Client: The target is a transglycosylase SLT domain-containing protein from Prevotella: MMLAFVSTGANAANENDDFDWSPVVDAIIHVESRGNANARNGQYVGVLQMSPTVVKAVNQILKQKGLKRRFSLADRYSVSKSREMFEIFMSYYNPNNSIEKAIRMWKGGTGYSIRATQKYFRKVMQHIDFD

The starting nanobody, numbered sequentially along its chain, is: QVQLVESGGGLVQAGGSLRLSCAASGYTVSDYYNGWYRQAPGKERELVAGIFPDGTLTYYADSVKGRFTISRDNAKNTVYLQMNSLKPEDTAVYYCAADRLTGYGPPYWGQGTQVTVSS

Predicted structure:
């Protein structure tokens, strides 16, 4: 397994604003919903299976940045808006753009356990297509 | 083994103040979204205030903005809600909660503390 540890180059926080999350988000979408934008599991909705709390977090991040843009709970059904929310969330909670942290945090929260997220992390890594 | 224990509720006259405490164990409060919710009789539980893991990002419902302040003490692993200028419509059971923010599973909840504001 050549991809057990994917390392991106080390940069100062937020210096790489053009980091491409697409391969990672595509893999998470596959694992979470198989790409079904209408997927619903209790309070978790859409391709990324977002909770309402993630939407709240994104909106508070935008507010702290002085931006007026806000997302609604219904925006979780939009693939493009879900991707935007993922990237906004990661810009604040994962400023070093760590792929491993993004995957583990999506499953286990900002205080995730490596052990508790290991099966999920391996599953998502298997679906990442870097080209 | 996560536990959240609310205290500080009680009966207070309109215009008064109360400070609620939520003592947490089994998790570190700075790793989670910690919120105060309230539920009045016949109404759905609503989020009143929240504090995000970084400690500076906060949320307040419009009905309490300017009157209520959420804070935390990381050394005591405790979340607070300072409630000023209380109104009879603030009467409810107040619950503290901890949410992973992302990830699966319901929030952790306390057992609640009654706040009653008399006119």
């Amino acid at each position: 397994m050549m991809l057990a540890f994917v390392s991106t180059g080390a940069n100062a926080a937020n210096e790489n604003d053009d980091f491409d999350w697409s391969p990672v988000v595509d893999a998470i979408i596959h694992v979470e919903s198989r790409g079904n934008a209408n997927a619903r599991n209790g309070q978790y909705v859409g391709v990324l299976q977002m909770s309402p709390t993630v939407v709240k977090a994104v909106n508070q991040i935008l507010k702290q940045k002085g931006l007026k843009r806000r997302f609604s709970l219904a925006d979780r059904y939009s693939v493009s808006k879900s991707r935007e929310m993922f990237e906004i969330f990661m810009s604040y909670y994962n400023p070093n753009n760590s792929i491993e942290k993004a995957i583990r945090m999506w499953k286990g929260g900002t205080g995730y356990s490596i052990r508790a997220t290991q099966k999920y992390f391996r599953k998502v890594m298997q679906h990442i297509d870097f080209d | 083994q996560v536990q959240l224990v609310e205290s500080g509720g009680g009966l207070v006259q309109a215009g008064g103040s109360l400070r609620l405490s939520c003592a947490a164990s089994g998790y570190t409060v700075s790793d989670y979204y910690n919120g105060w919710y309230r539920q009045a009789p016949g109404k759905e539980r609503e989020l009143v205030a929240g504090i995000f893991p970084d400690g500076t990002l906060t949320y307040y419902a419009d009905s309490v903005k300017g009157r209520f302040t959420i804070s935390r003490d990381n050394a005591k692993n405790t979340v607070y809600l300072q409630m000023n200028s209380l109104k009879p419509e603030d009467t409810a059971v107040y619950y503290c909660a901890a949410d992973r923010l992302t990830g699966y599973g319901p929030p952790y909840w306390g057992q609640g503390t009654q706040v009653t504001v008399s006119s």

Consultant: Every structure and effect on binding discussed here comes from computation rather than experiment.

Client: Is the candidate with Tyr33Phe and Leu57Phe a stronger binder?

Consultant: No, it is predicted to bind about as well, so the starting design remains the parent, the best design so far. In CDR1, position 33 rests against target Thr53 with or without its hydroxyl. In CDR2, Phe57 meets the same target residues as leucine: Gln60, Ile61, Gln64 and Tyr92.

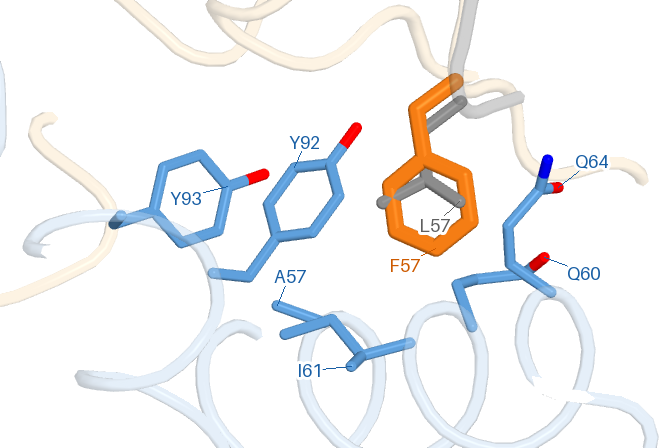
Leu57Phe, with the old side chain gray, the new one orange, and target Ala57, Gln60, Ile61, Gln64, Tyr92 and Tyr93 blue. Dashes in these pictures mark polar contacts in a single prediction; the description keeps to bonds found in a majority of the models.

Client: Characterise the effect of Tyr33Gly with Tyr104Arg.

Consultant: Unfavourable: predicted binding suffers. The parent's Tyr104, in CDR3, hydrogen-bonds to target Glu32 and lies against target Tyr44 and Lys107, while its Tyr33 covers target Thr53. Losing both rings probably costs packing, but the candidate cannot be placed reliably, and neither substitution can be blamed alone.

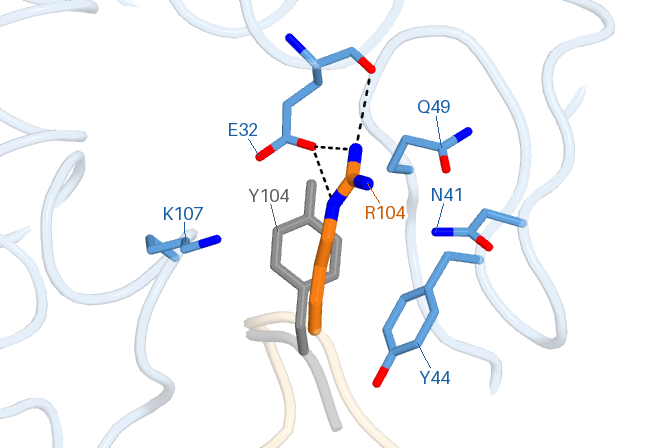
Tyr104Arg beside target Glu32, Asn41, Tyr44, Gln49 and Lys107.

Client: Tell me whether Asp54Arg leaves the nanobody binding better or worse than the parent.

Consultant: Far better, by prediction, and this becomes the parent. Asp54 in CDR2 touches and hydrogen-bonds to target Tyr92; arginine instead reaches the backbone of target Thr110, despite the like charge of target Lys101 nearby. Binder Pro53 gains a backbone hydrogen bond to target Tyr93, and binder Phe52 and Leu101 gain packing against target Lys56 and Val54, respectively. The long hydrogen-bond donor may help both loops settle more closely.

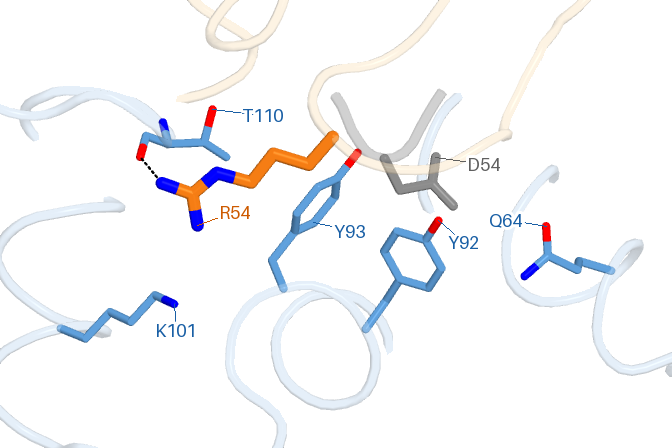
Asp54Arg among target Gln64, Tyr92, Tyr93, Lys101 and Thr110.

Client: Does the Thr56Ser candidate bind less or more avidly than this new parent?

Consultant: About equally avidly in the model, so the parent stays. Thr56 in CDR2 only grazes target Gln64 and Tyr92, and serine still brushes the latter. The methyl group seems to contribute little.

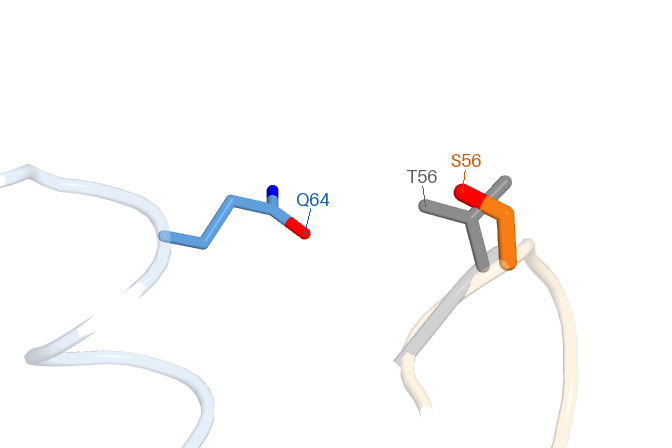
Thr56Ser near target Gln64.

Client: Does Leu101Ile with Tyr104Trp make a stronger binder?

Consultant: No, it is predicted to be far weaker. Leu101 in CDR3 nestles among target Thr53, Val54, Ala57, Phe89 and Tyr93. Isoleucine keeps the backbone hydrogen bond to target Ser51 but loses Ala57 and Tyr93 from that patch, perhaps because it branches nearer the backbone. Trp104 keeps target Tyr44 and adds Asn41 and Gln49, yet the pair fares badly even with that broader contact.

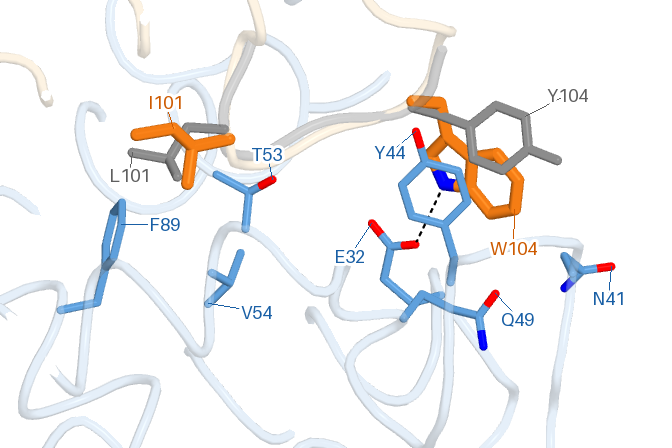
Leu101Ile and Tyr104Trp with target Asn41, Tyr44, Gln49, Thr53, Val54 and Phe89.

Client: How would you characterise Thr56Ile with Leu101Ile?

Consultant: Very unfavourable: computed binding drops sharply. Ile56 merely skims target Tyr92, while Ile101 again misses target Ala57 and Tyr93. Binder Asp99 gains contact with target Thr53, but binder Gly103 loses its backbone hydrogen bond to target Trp106. Two large setbacks share Leu101Ile, making it the likely cause, though neither isolates it.

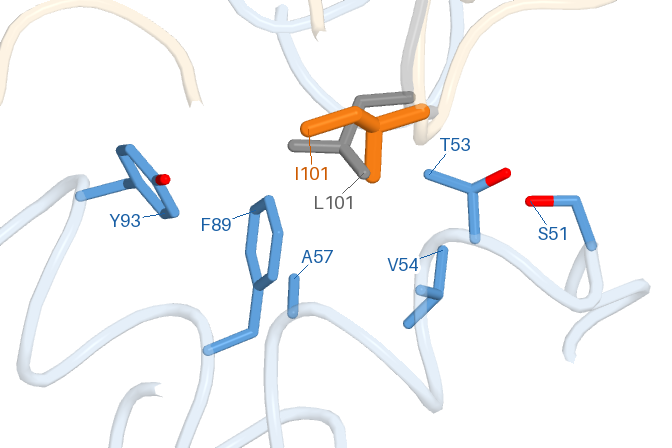
Leu101Ile amid target Ser51, Thr53, Val54, Ala57, Phe89 and Tyr93.

Client: Does Gly103Ser leave binding better or worse?

Consultant: Worse, the prediction says. Gly103 in CDR3 makes a backbone-to-backbone hydrogen bond with target Trp106. Serine trades this for bonds to target Tyr44 and the Lys107 backbone, plus contact with target Gly108. A side chain here may shift the loop into a less suitable fit.

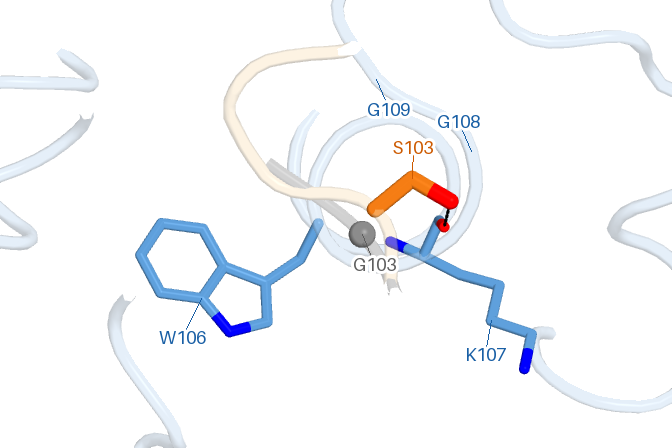
Gly103Ser alongside target Trp106, Lys107, Gly108 and Gly109.

Client: Would Gly103Pro with Tyr104Gly bind less or more avidly than the parent?

Consultant: Far less avidly, as modelled. Pro103 touches target Tyr44, Gln49 and Trp106, but it has no amide hydrogen, and the backbone bond to Trp106 is gone. Gly104 gives up the ring contact with target Tyr44. Nearby, binder Leu101 loses its bond to target Ser51, and binder Thr102 moves from target Phe89 and Met105 to Lys107 and Gly109. The pair appears to rearrange this stretch of CDR3.

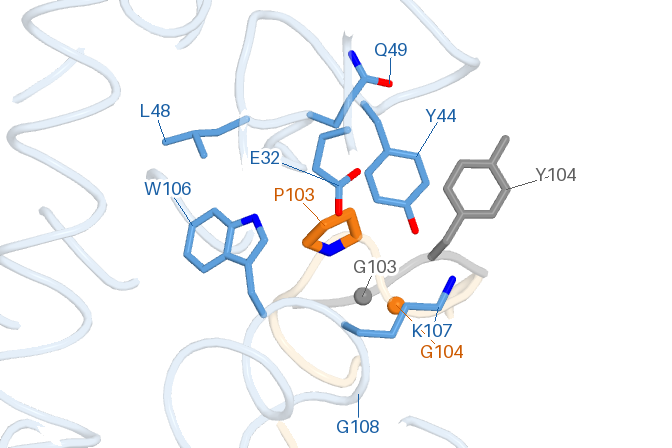
Gly103Pro and Tyr104Gly with target Glu32, Tyr44, Gln49, Trp106 and Lys107.

Client: Is the candidate with Tyr33His and Pro107Leu a stronger binder?

Consultant: No, it is expected to be much weaker. The parent's Tyr33 leans on target Thr53, and its Pro107 in CDR3 hardly reaches target Gln43. A smaller, more polar ring might pack less well, or leucine might alter the loop, but without a dependable model of the complex the cause stays open.

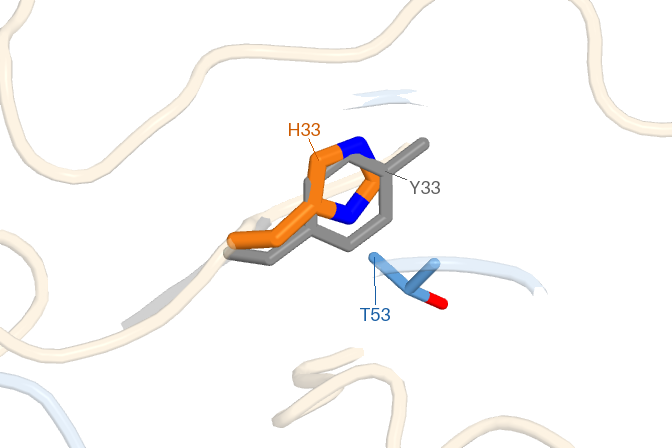
Tyr33His near target Thr53, with the candidate laid onto the parent's pose.

Client: Characterise the effect of Asp31Ser with Thr56Asn.

Consultant: Strongly unfavourable for predicted binding. In CDR1, Ser31 keeps aspartate's backbone hydrogen bond to target Thr110 but loses contact with target Gly111. Asn56 stays peripheral, just brushing target Gln64, and binder Arg100 even gains a backbone bond to target Thr110. These modest changes don't explain so large a drop.

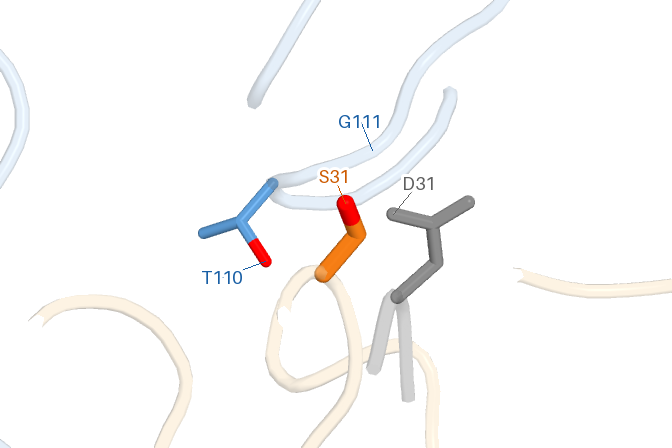
Asp31Ser beside target Thr110 and Gly111.

Client: Tell me whether Gly103Arg makes binding better or worse.

Consultant: Far worse, by prediction. Arginine forms a salt bridge with target Glu32 and lies against target Tyr44, but the backbone bond to target Trp106 disappears. As with serine and proline, new contacts bring no benefit, suggesting the loop needs glycine's small size or flexibility.

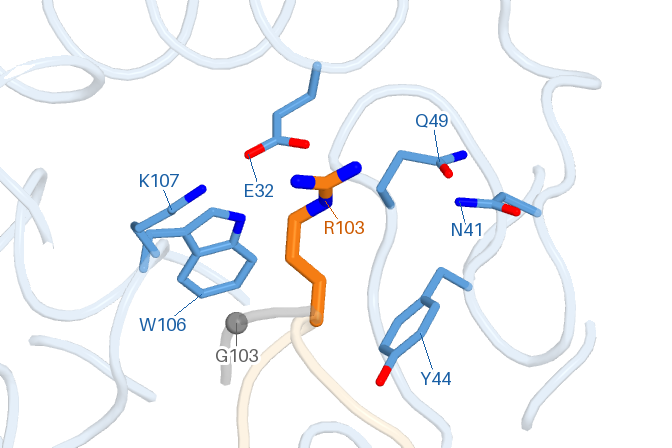
Gly103Arg among target Glu32, Asn41, Tyr44, Gln49, Trp106 and Lys107.

Client: Does the Leu101Phe candidate bind less or more avidly?

Consultant: Far less avidly, as computed, and no trustworthy bound arrangement emerges. The largely hydrophobic patch that holds leucine, including target Val54, Ala57, Phe89 and Tyr93, may not accommodate a rigid ring. Taken with the isoleucine candidates, this suggests that shape matters beyond hydrophobicity.

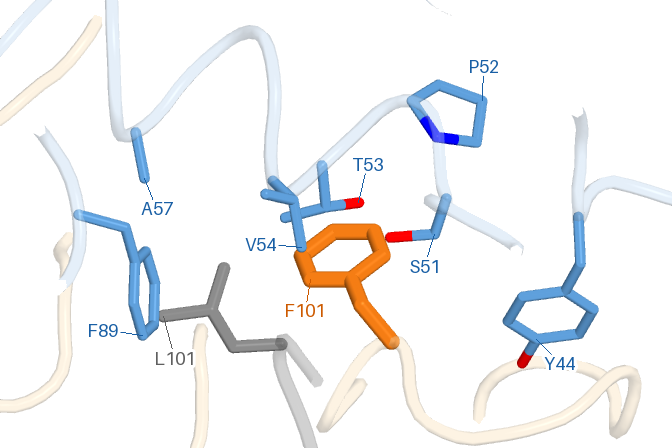
Leu101Phe laid onto the parent's pose, with target Ser51, Thr53, Val54, Ala57 and Phe89.

Client: Do Asp31Ala and Phe52Met give a stronger binder?

Consultant: No, a far weaker one is predicted, with its placement uncertain. The parent's Phe52, in CDR2, spreads over target Lys56, Ala57 and Gln60, and its Asp31 meets target Thr110 and Gly111. Flexible methionine may cover that helix less well than a flat ring, but either substitution could be responsible.

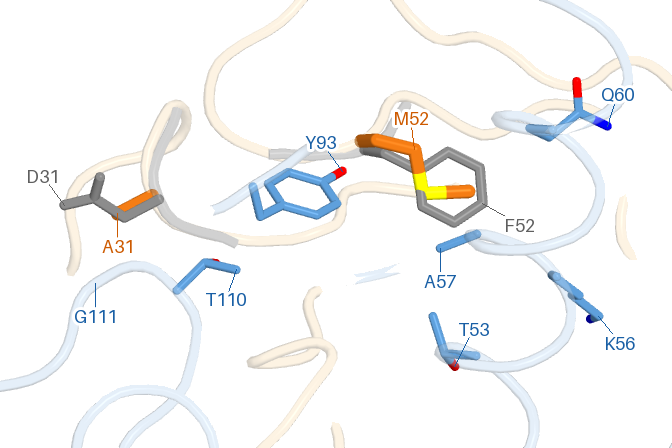
Phe52Met and Asp31Ala with target Lys56, Ala57, Gln60, Thr110 and Gly111.

Client: Is binding better or worse with Pro53Thr and Leu57Pro?

Consultant: Much worse in the prediction, which offers no reliable geometry for it. The parent's Pro53 sits against target Tyr93 and Thr110, and its Leu57 against target Gln60, Ile61, Gln64 and Tyr92. Removing one proline and introducing another plausibly distorts CDR2 and disturbs both patches.

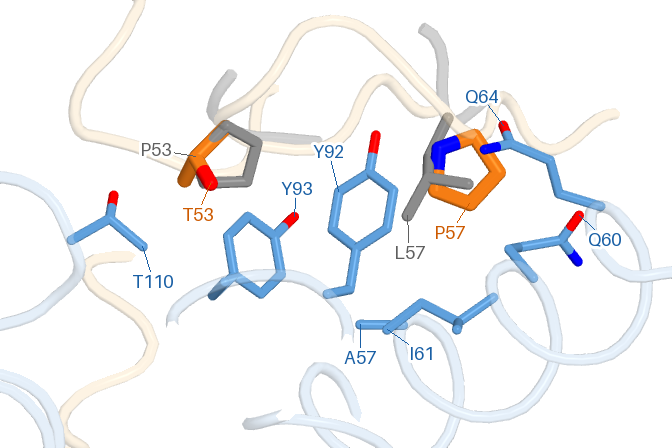
Leu57Pro and Pro53Thr laid onto the parent's pose, with target Gln60, Ile61, Gln64, Tyr92, Tyr93 and Thr110.

Client: Tell me whether Pro106Glu with Pro107Met leaves binding better or worse.

Consultant: Better, as modelled, and this becomes the parent. Position 106 in CDR3 makes no lasting target contact as either residue, and position 107 only swaps a faint touch on target Gln43 for one on Thr53. Those contacts don't explain the gain. Replacing consecutive prolines might let the loop settle more comfortably, but neither substitution can take the credit alone.

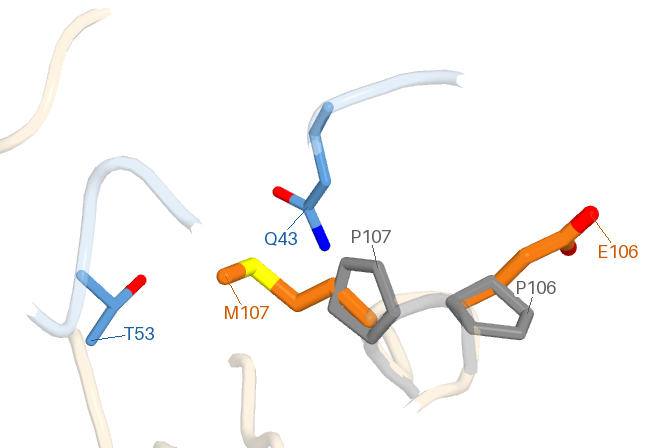
Pro107Met and Pro106Glu with target Gln43 and Thr53.

Client: Which design comes out best overall?

Consultant: The one carrying Asp54Arg, Pro106Glu and Pro107Met: QVQLVESGGGLVQAGGSLRLSCAASGYTVSDYYNGWYRQAPGKERELVAGIFPRGTLTYYADSVKGRFTISRDNAKNTVYLQMNSLKPEDTAVYYCAADRLTGYGEMYWGQGTQVTVSS

It is predicted to bind far better than the starting nanobody, with moderate confidence in the modelled interface.

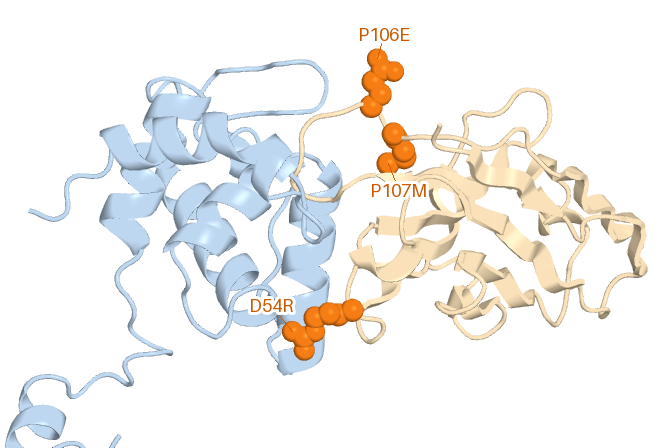
The whole final complex, with the target pale blue, the binder pale orange, and the side chains changed by Asp54Arg, Pro106Glu and Pro107Met as orange spheres.

Client: What does this target want from a binder?

Consultant: The predictions favour a closely fitted CDR3. They want leucine at 101 for the patch around target Val54, Ala57, Phe89 and Tyr93, and glycine at 103, whose backbone bonds to target Tyr44 in the final model. Binder Thr102, never varied, contacts target Phe89, Trp106 and the Met105 backbone. Binder Tyr104 offers a ring to target Tyr44 and a hydrogen bond to target Glu32, though its replacements all come in pairs.

In CDR2, arginine at 54 gives the clearest predicted gain. In the final model it bonds to the backbone of target Tyr92 and rests on target Tyr93, so its reach may matter more than any one partner. Binder Phe52, Pro53 and Leu57 supply nonpolar packing against the target's helices. In CDR1, the predictions favour keeping Asp31 and a six-membered aromatic ring at 33.

Client: Where is there freedom, and what should I avoid?

Consultant: On the binder, the predictions tolerate phenylalanine at 33 and 57 together, or serine at 56, and prefer the Glu106 and Met107 pair to two prolines. They argue against reshaping Leu101, adding a side chain at 103 even for a salt bridge, and, on evidence from paired substitutions, stripping interface rings or moving proline within CDR2.